# Mutating a two-helix minibinder against a bacterial cyclic nucleotide-binding protein

A histidine, able to both pack and hydrogen-bond, interrupted a largely nonpolar helical surface on the target, a bacterial cyclic nucleotide-binding domain-containing protein. A 71-residue minibinder was modelled against this site. All structures and binding outcomes described here were computed, not measured.

Target sequence: MIDLLDVPLFRGLDPATARAVAAVFARRTLEPMECLFHQGDQGDSLVVVLDGLLELVQDDSGEDVHLADVGPGRVLGLVSLVDPGPRTATLRALDDAEVAVLDQPTFRKLWDAQGDAAARLHFQLALASIHELRSGHRKLLELLYEPLRDRMPPSDADVAKVQARVYQAGFFR

Starting binder sequence: MKKSKKEIRKEILKSIKIALRLTKEIDRLKEEVERLFKNGEKPNFVKVLKEINKIEKIEFKILKLLYRIRR

A model of the two together, with the target as the first chain:
Amino acid sequence: MIDLLDVPLFRGLDPATARAVAAVFARRTLEPMECLFHQGDQGDSLVVVLDGLLELVQDDSGEDVHLADVGPGRVLGLVSLVDPGPRTATLRALDDAEVAVLDQPTFRKLWDAQGDAAARLHFQLALASIHELRSGHRKLLELLYEPLRDRMPPSDADVAKVQARVYQAGFFR
Amino acid sequence: MKKSKKEIRKEILKSIKIALRLTKEIDRLKEEVERLFKNGEKPNFVKVLKEINKIEKIEFKILKLLYRIRR
Repeated sequence: MIDLLDVPLFRGLDPATARAVAAVFARRTLEPMECLFHQGDQGDSLVVVLDGLLELVQDDSGEDVHLADVGPGRVLGLVSLVDPGPRTATLRALDDAEVAVLDQPTFRKLWDAQGDAAARLHFQLALASIHELRSGHRKLLELLYEPLRDRMPPSDADVAKVQARVYQAGFFR
Repeated sequence: MKKSKKEIRKEILKSIKIALRLTKEIDRLKEEVERLFKNGEKPNFVKVLKEINKIEKIEFKILKLLYRIRR
């Protein structure tokens, strides 16, 4: 179990702003194998994992591909809040799980607010998103260089770590 | 698994070239957001997220290659 206020995406927000944003998330529990959304569903919400383990699965050329394990602290679907569209993967619980969901109308109210606090929120979220992208990209480069040195190929665990970073806030709707 | 070591090396080198271009794109995106903040301007967060999404889609293709190589 992780406190919603401790997720990396909210890092850098002042405590009052973070609490106000966190207060508008709706909590939901999932049973094992329950899907929060399916590939192709209209993506219109941000999801934060609070407890349990979930997986992202994608149908790729007729074969189901496990994209990542998703655990507490992970944020999914941030793009869906600003550019709604079809979910690119299915999100399914592997065990009992709890998530926090922010729907698009609620996000829009927060985002359209004006003033210095709103401007700070916009800037901090942009920087946090770019920071996460750079971190995952650095790991991807490391994985690409290992085979060129005639070393052992990347482990399943190493690839899964980069996959999980790629599927943080920006990739999935 | 079914590809030769030479073919695998070619695919990885091609992917590294693409990834290095993405490094420049990520750095450019970071610099633009920082410039806006320094000037007291508001970043277009929708545009930032869309640019991130484009980069991550390319990274996902490269990750698929790495997954197939280690099968």

The histidine, target H137, was hydrogen-bonded by binder A19 (through its backbone) and T23 on helix 1, and by E59 on helix 2. Each candidate carried binder mutations made on the best design so far and was compared with it.

## 1. L49F, F60A and R70K

In helix 2, L49 had packed against target L78, V79 and V82, F60 against target L67, Y167 and F171, and R70 had formed a salt bridge with target D156. The variant was predicted to bind about as strongly as the starting design, which was retained. F49 kept target V82 and reached L125, A126 and S129, K70 preserved the bridge, and A60 made no lasting contact. The ring at position 60 appeared dispensable, unless another mutation offset its loss.

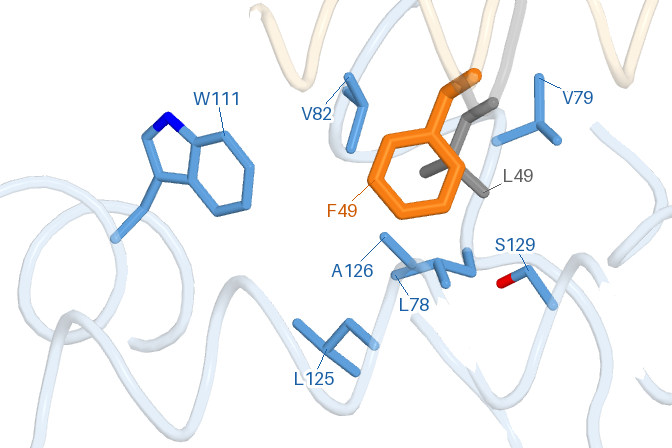
L49F near target L78, V79, V82, L125, A126 and S129, with the old side chain gray, the new one orange and target residues blue. Each close-up shows one of several predicted models, with close polar atoms joined by dashes; the discussion ignores those that don't recur across predictions.

## 2. L20K and E56Q

L20 in helix 1 had only grazed target L141 and Y145. E56 in helix 2 had lain against target L133, V166, G170 and F171, hydrogen-bonding to the F171 backbone. With these mutations, the target was expected to be held more tightly, and both were carried forward. K20 hydrogen-bonded to target Y145, and Q56 to the backbone of target V166. A neutral amide plausibly suited this nonpolar pocket better than a carboxylate, which is costly to bury, although neither mutation was tested alone.

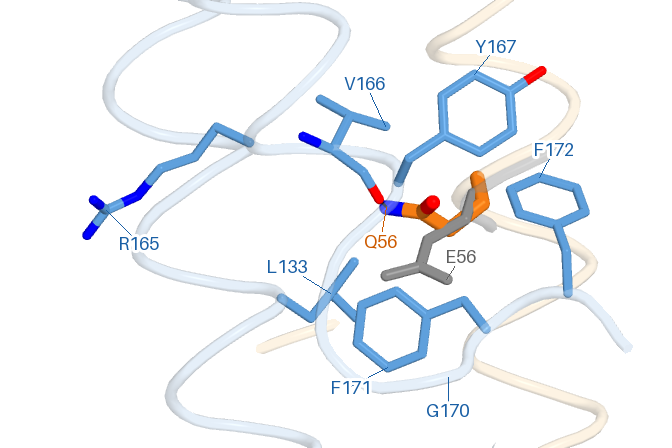
E56Q among target L133, V166, G170 and F171.

## 3. K20L, P43L and Y67R

K20 had hydrogen-bonded to target Y145, loop residue P43 had touched target H122, F123 and A126, and Y67 in helix 2 had rested on target D156 and V159. The prediction showed essentially no change from the best design so far, which stood. L20 gave up the hydrogen bond, L43 kept target H122 and F123, and R67 hydrogen-bonded to target Q163. Tolerance of the reversion at position 20 hinted that Q56 had supplied more of the preceding gain.

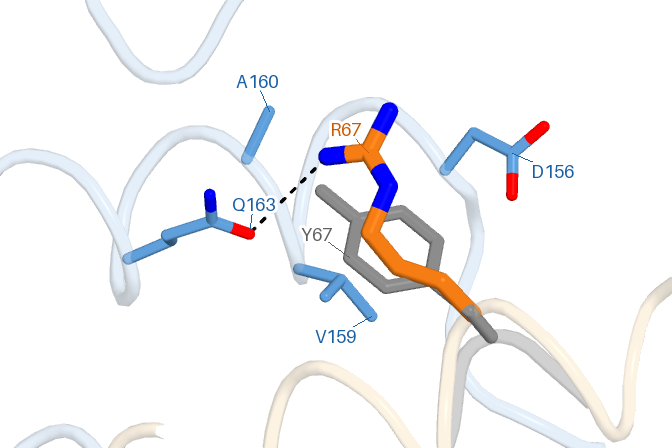
Y67R beside target D156, V159, A160 and Q163.

## 4. V48L, K50S and R70F

In helix 2, V48 had touched target I130, K50 had no persistent partner, and R70 had lain along target P153 and S155 while pairing with D156. In the model, this candidate performed like the best design so far and was not adopted. L48 added target A126, S50 remained free, and F70 packed against target P147, P153 and P154. Aromatic packing on prolines may have compensated for the lost salt bridge.

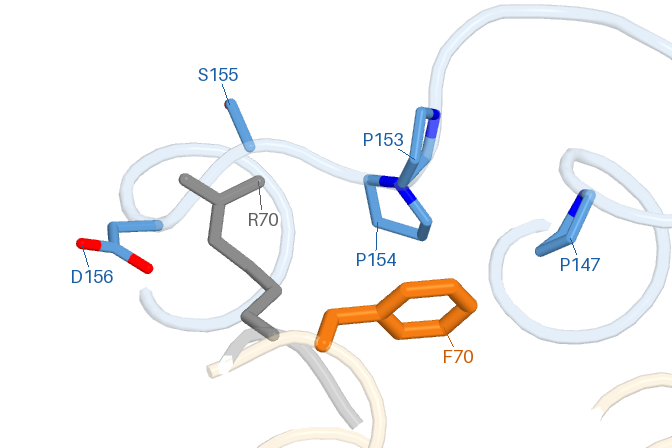
R70F near target P147, P153, P154 and D156.

## 5. I16F, K20I and K50Y

In helix 1, I16 had contacted target L144, Y145 and L148, and K20 had bonded to Y145, while K50 in helix 2 had been unengaged. The mutations left predicted potency about the same and were set aside. F16 and I20 both reached target L141, and Y50 brushed target D83. The added nonpolar contact brought no net benefit, and the K20 hydrogen bond again seemed expendable.

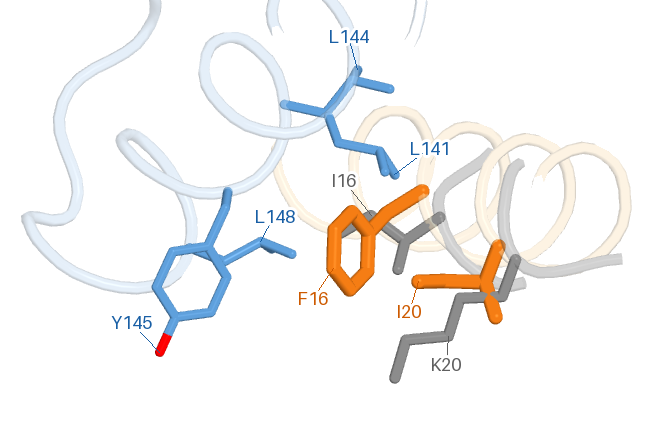
I16F and K20I against target L141, L144, Y145 and L148.

## 6. F45R and V48I

Early in helix 2, F45 had sat among target L78, V82, W111, L125 and A126, and V48 had touched target I130. The variant was predicted to bind less strongly than the best design so far and was dropped. R45 contacted target V82, W111 and H122 but lost L78, L125 and A126, while I48 only skimmed target A126. Placing a charge in a hydrophobic pocket was the likelier cause, though I48 may have contributed.

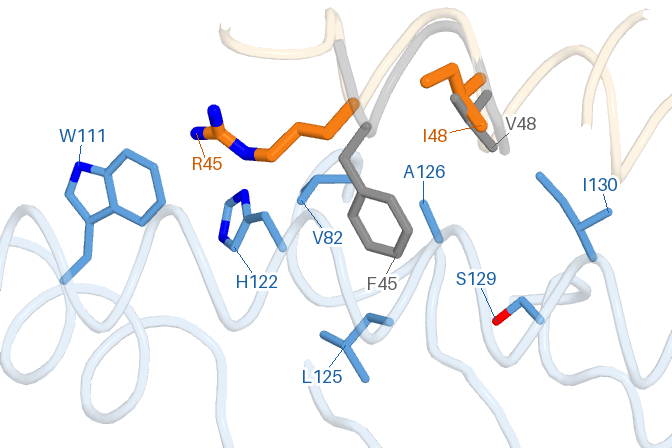
F45R and V48I near target V82, W111, H122, L125, A126 and I130.

## 7. E34P, K42E and L63I

E34 in helix 1 had touched target F123, and K42 in the loop target H122. L63 in helix 2 had nestled among target L140, V159, V162, Q163 and V166. The target was expected to be held about equally tightly, so nothing was carried forward. P34 still met target F123, E42 moved to target W111, and I63 retained only target Q163 and V166. Isoleucine, of the same size and nonpolar character as leucine, apparently sufficed. The contacts did not explain why a normally helix-disrupting proline was tolerated.

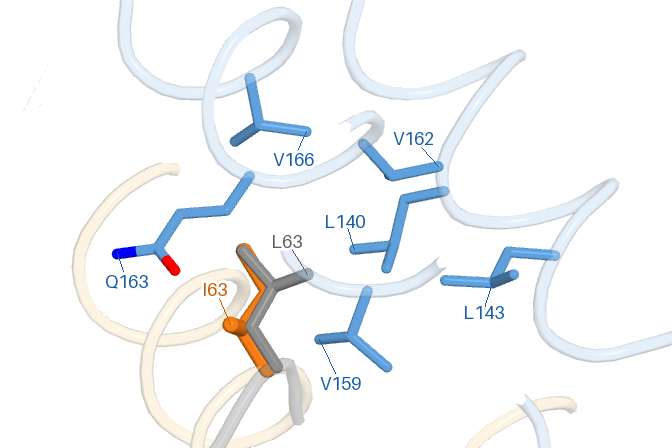
L63I among target L140, V159, V162, Q163 and V166.

## 8. L13F, I26V and L63E

In helix 1, L13 had touched target L148, and I26 target L133, R134 and H137. L63 had occupied the mostly nonpolar hollow around target L140, V162 and V166. The prediction was a large regression from the best design so far, and the candidate was discarded. No reliable bound arrangement emerged, so new contacts could not be assigned. Burying a carboxylate at position 63 was a plausible cause, inseparable here from the size changes in helix 1.

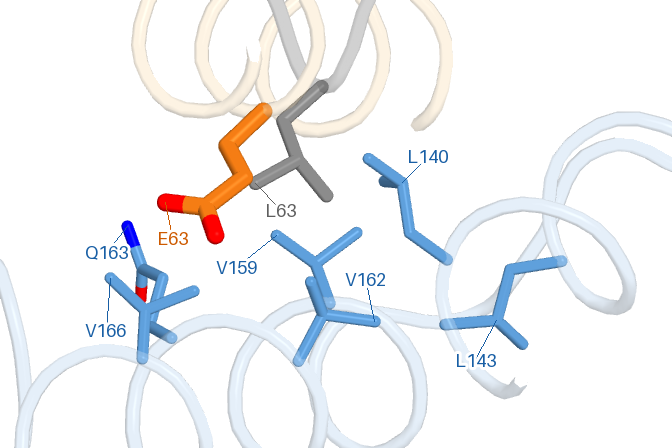
L63E with target L140, V162, Q163 and V166.

## 9. F37L, I52L and E59D

F37 in helix 1 had packed on target F123. In helix 2, I52 had contacted target S129, I130, L133 and F171, and E59 had hydrogen-bonded to target H137 while touching L140 and V166. The binder was computed to outperform the best design so far, and all three mutations were kept. L37 and L52 retained their predecessors' partners, D59 kept the hydrogen bond but lost target V166, and binder L36 gained target F123. Such similar contacts did not explain the gain; a subtly better fit was possible.

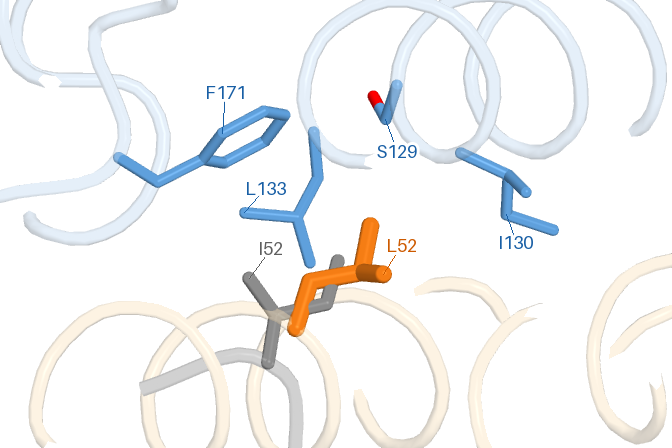
I52L against target S129, I130, L133 and F171.

## 10. K42D and R70S

K42 in the loop had touched target H122. R70, at the end of helix 2, had packed on target P153 and S155, hydrogen-bonded to the P154 backbone and paired with D156. The mutations rendered the binder far less potent in the prediction and were rejected. The complex could not be modelled with confidence. Since glutamate at 42 and lysine or phenylalanine at 70 had been tolerated, side-chain shortening seemed a better explanation than charge alone.

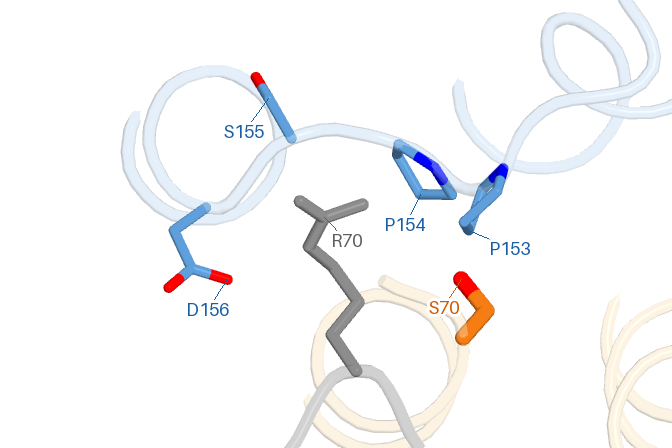
R70S, overlaid on the earlier design's pose, near target P153, P154, S155 and D156.

## 11. A19H, V46N and L49Q

The backbone of A19 in helix 1 had hydrogen-bonded to target H137. In helix 2, V46 had touched target V82, and L49 target L78, V82 and F171. Predicted binding was far weaker than for the best design so far, which remained in place. No dependable pose was found. Polar amides probably suited the greasy patch around target V82 poorly, and H19 may have crowded target H137.

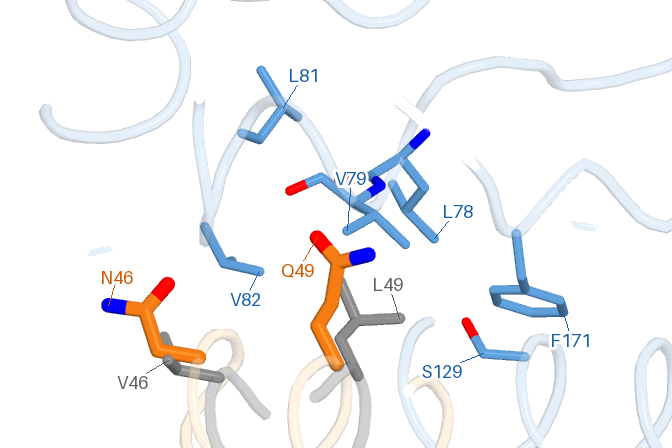
L49Q and V46N, overlaid on the earlier design's pose, near target L78, V79, V82 and F171.

## 12. K42I and Y67F

Loop residue K42 had contacted target H122. Y67 in helix 2 had packed on target D156 and V159 and hydrogen-bonded to the A160 backbone. The target was expected to be held more weakly, and the pair was not kept. I42 touched target A119 and H122, while F67 still packed in place but lacked a hydroxyl for bonding. Polar groups may have been preferable at these positions, consistent with the earlier tolerance of E42 and R67.

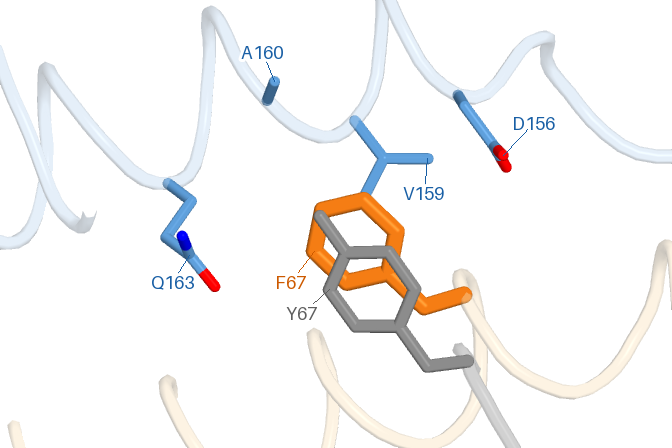
Y67F beside target D156, V159 and A160.

## 13. E34L and F60I

E34 in helix 1 had made only marginal contact with target L127, and F60 in helix 2 had rested on target V166 and Y167. The prediction was an improvement on the best design so far, and both mutations were carried forward. L34 packed against target L127, I60 kept target Y167, and binder N53 and Q56 gained hydrogen bonds to the target F171 backbone. Leucine likely matched its nonpolar neighbour better than glutamate had, and the smaller I60 may have let helix 2 settle, but their contributions were not separated.

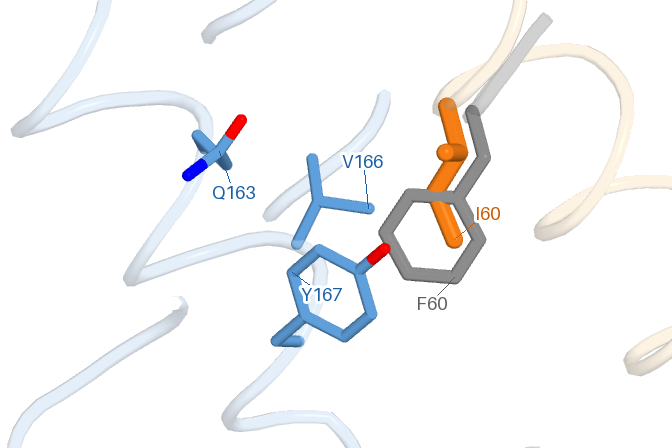
F60I near target Q163, V166 and Y167.

## 14. L49Y, L63A and K64Q

In helix 2, L49 had contacted target L78, V82 and F171, L63 had packed among target L140, V162, Q163 and V166, and K64 had no consistent partner. The binder was computed to underperform the best design so far and was set aside. Y49 kept leucine's partners, added target A126 and hydrogen-bonded to target H122, whereas A63 and Q64 scarcely reached the target. The extra contacts at 49 apparently could not offset the vacated hollow at 63.

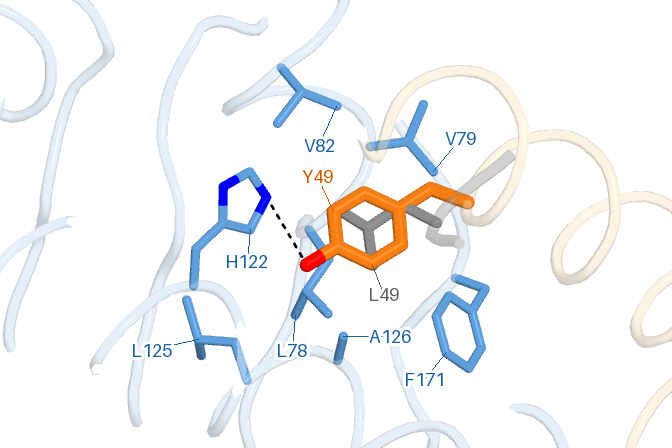
L49Y among target L78, V82, H122, A126 and F171.

## 15. L63A and K64Q

These helix 2 mutations were next made with L49 intact, replacing the well-packed L63 and the unengaged K64. They again lowered predicted potency and were not adopted. A63 only grazed target L140, V159 and Q163, and binder N53 lost its bond to target F171. The preceding decline therefore did not require Y49. Because K64 had made no stable contact, the lost leucine packing was the probable cause.

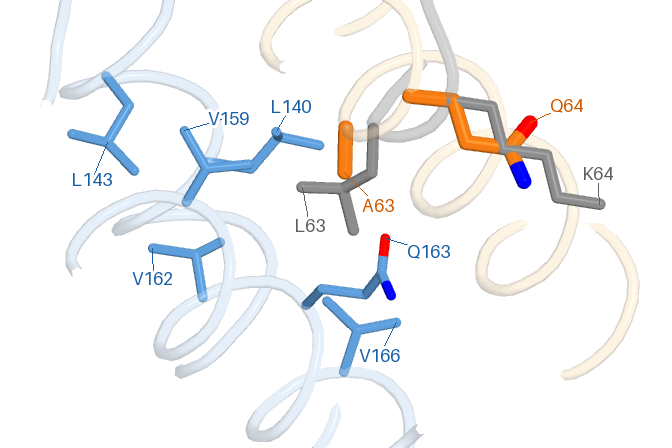
L63A and K64Q near target L140, V159, V162, Q163 and V166.

## 16. L13M, L49M and L63R

L13 in helix 1 had touched target L148. In helix 2, L49 had lain on target L78, V82 and F171, and L63 in the hollow beside target L140 and V166. The variant was predicted to bind far less strongly and was discarded. M13 shifted to target M152, and M49 stayed near target L78 and V82. R63 left the hollow to bond with the backbone of target L67, while binder K64 and Y67 bonded to target Q58 and D64. These new partners suggested that helix 2 had been displaced, plausibly because the hollow could not accommodate a charge.

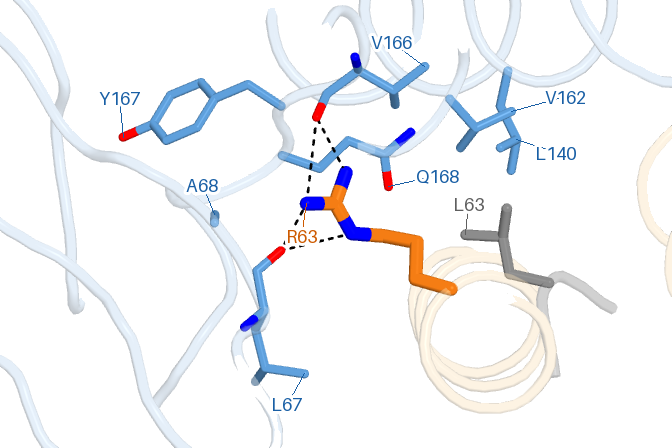
L63R with target L67, L140, V162 and V166.

## 17. L37V and L66V

L37 in helix 1 had packed on target F123, and L66 in helix 2 on target L143, L144 and V159. With the two valines, a weaker hold on the target was expected, and neither was kept. V37 still touched target F123, but V66 retained only target V159. Shorter reach at 66 offered one explanation, and valine's lower helix propensity another.

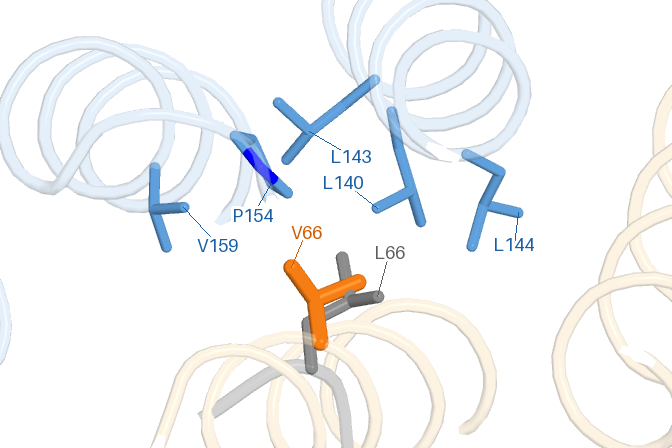
L66V near target L143, L144 and V159.

## 18. P43L, Q56E and R70S

Loop residue P43 had touched target H122 and F123. In helix 2, Q56 had hydrogen-bonded to the backbones of target V166 and F171, and R70 had engaged target P154, S155 and D156. The prediction was a regression from the best design so far, which stood. L43 kept proline's partners, E56 lost its backbone bonds, and S70 retained only a hydrogen bond to target D156. As L43 had been tolerated earlier, the lost amide and shortened residue 70 were the likelier causes.

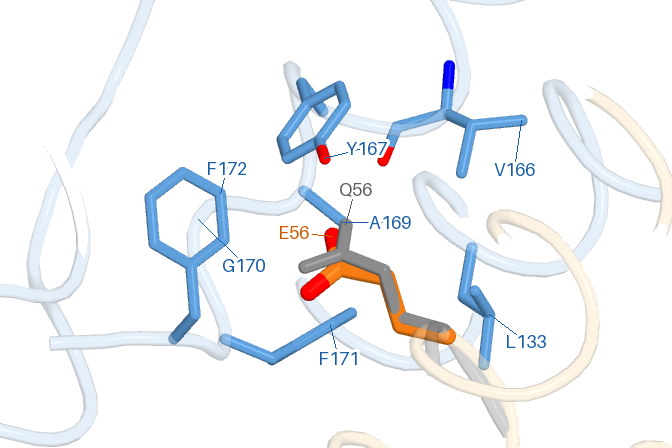
Q56E among target L133, V166, G170 and F171.

## The best design and what the target wanted

The overall best was candidate 13, which combined L20K, E34L, F37L, I52L, Q56 from the E56Q mutation, E59D and F60I. It had a confidently modelled interface and was predicted to bind far better than the starting design.

Final binder sequence: MKKSKKEIRKEILKSIKIAKRLTKEIDRLKEEVLRLLKNGEKPNFVKVLKELNKIQKIDIKILKLLYRIRR

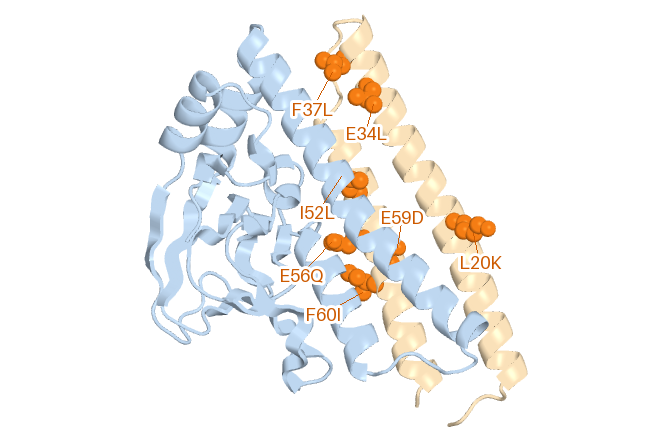
The whole final complex, with the target pale blue, the binder pale orange and side chains differing from the start as orange spheres.

The predictions favored a long nonpolar interface with a few well-placed polar groups, although mutations were always grouped and single-residue credit remained an inference. The clearest preference was for leucine, or isoleucine, at binder position 63, facing target V166. Also favored were phenylalanine at 45 and a large hydrophobe at 49 near target L78 and V82, and leucines at 34, 37, 52 and 66 against target L127, F123, L133 and L143, respectively. Position 60 did not need a ring.

Among polar contacts, the predictions favored glutamine at binder 56 for the target backbone at V166 and F171, and every retained design kept an acid at 59 bonded to target H137. Position 70 suited a large side chain, basic or aromatic, and 67 one able to hydrogen-bond. Positions 20 and 50 were permissive. The changes to avoid were charges at 45 or 63, polar amides at 46 and 49, and shortened side chains at 63, 66 or 70.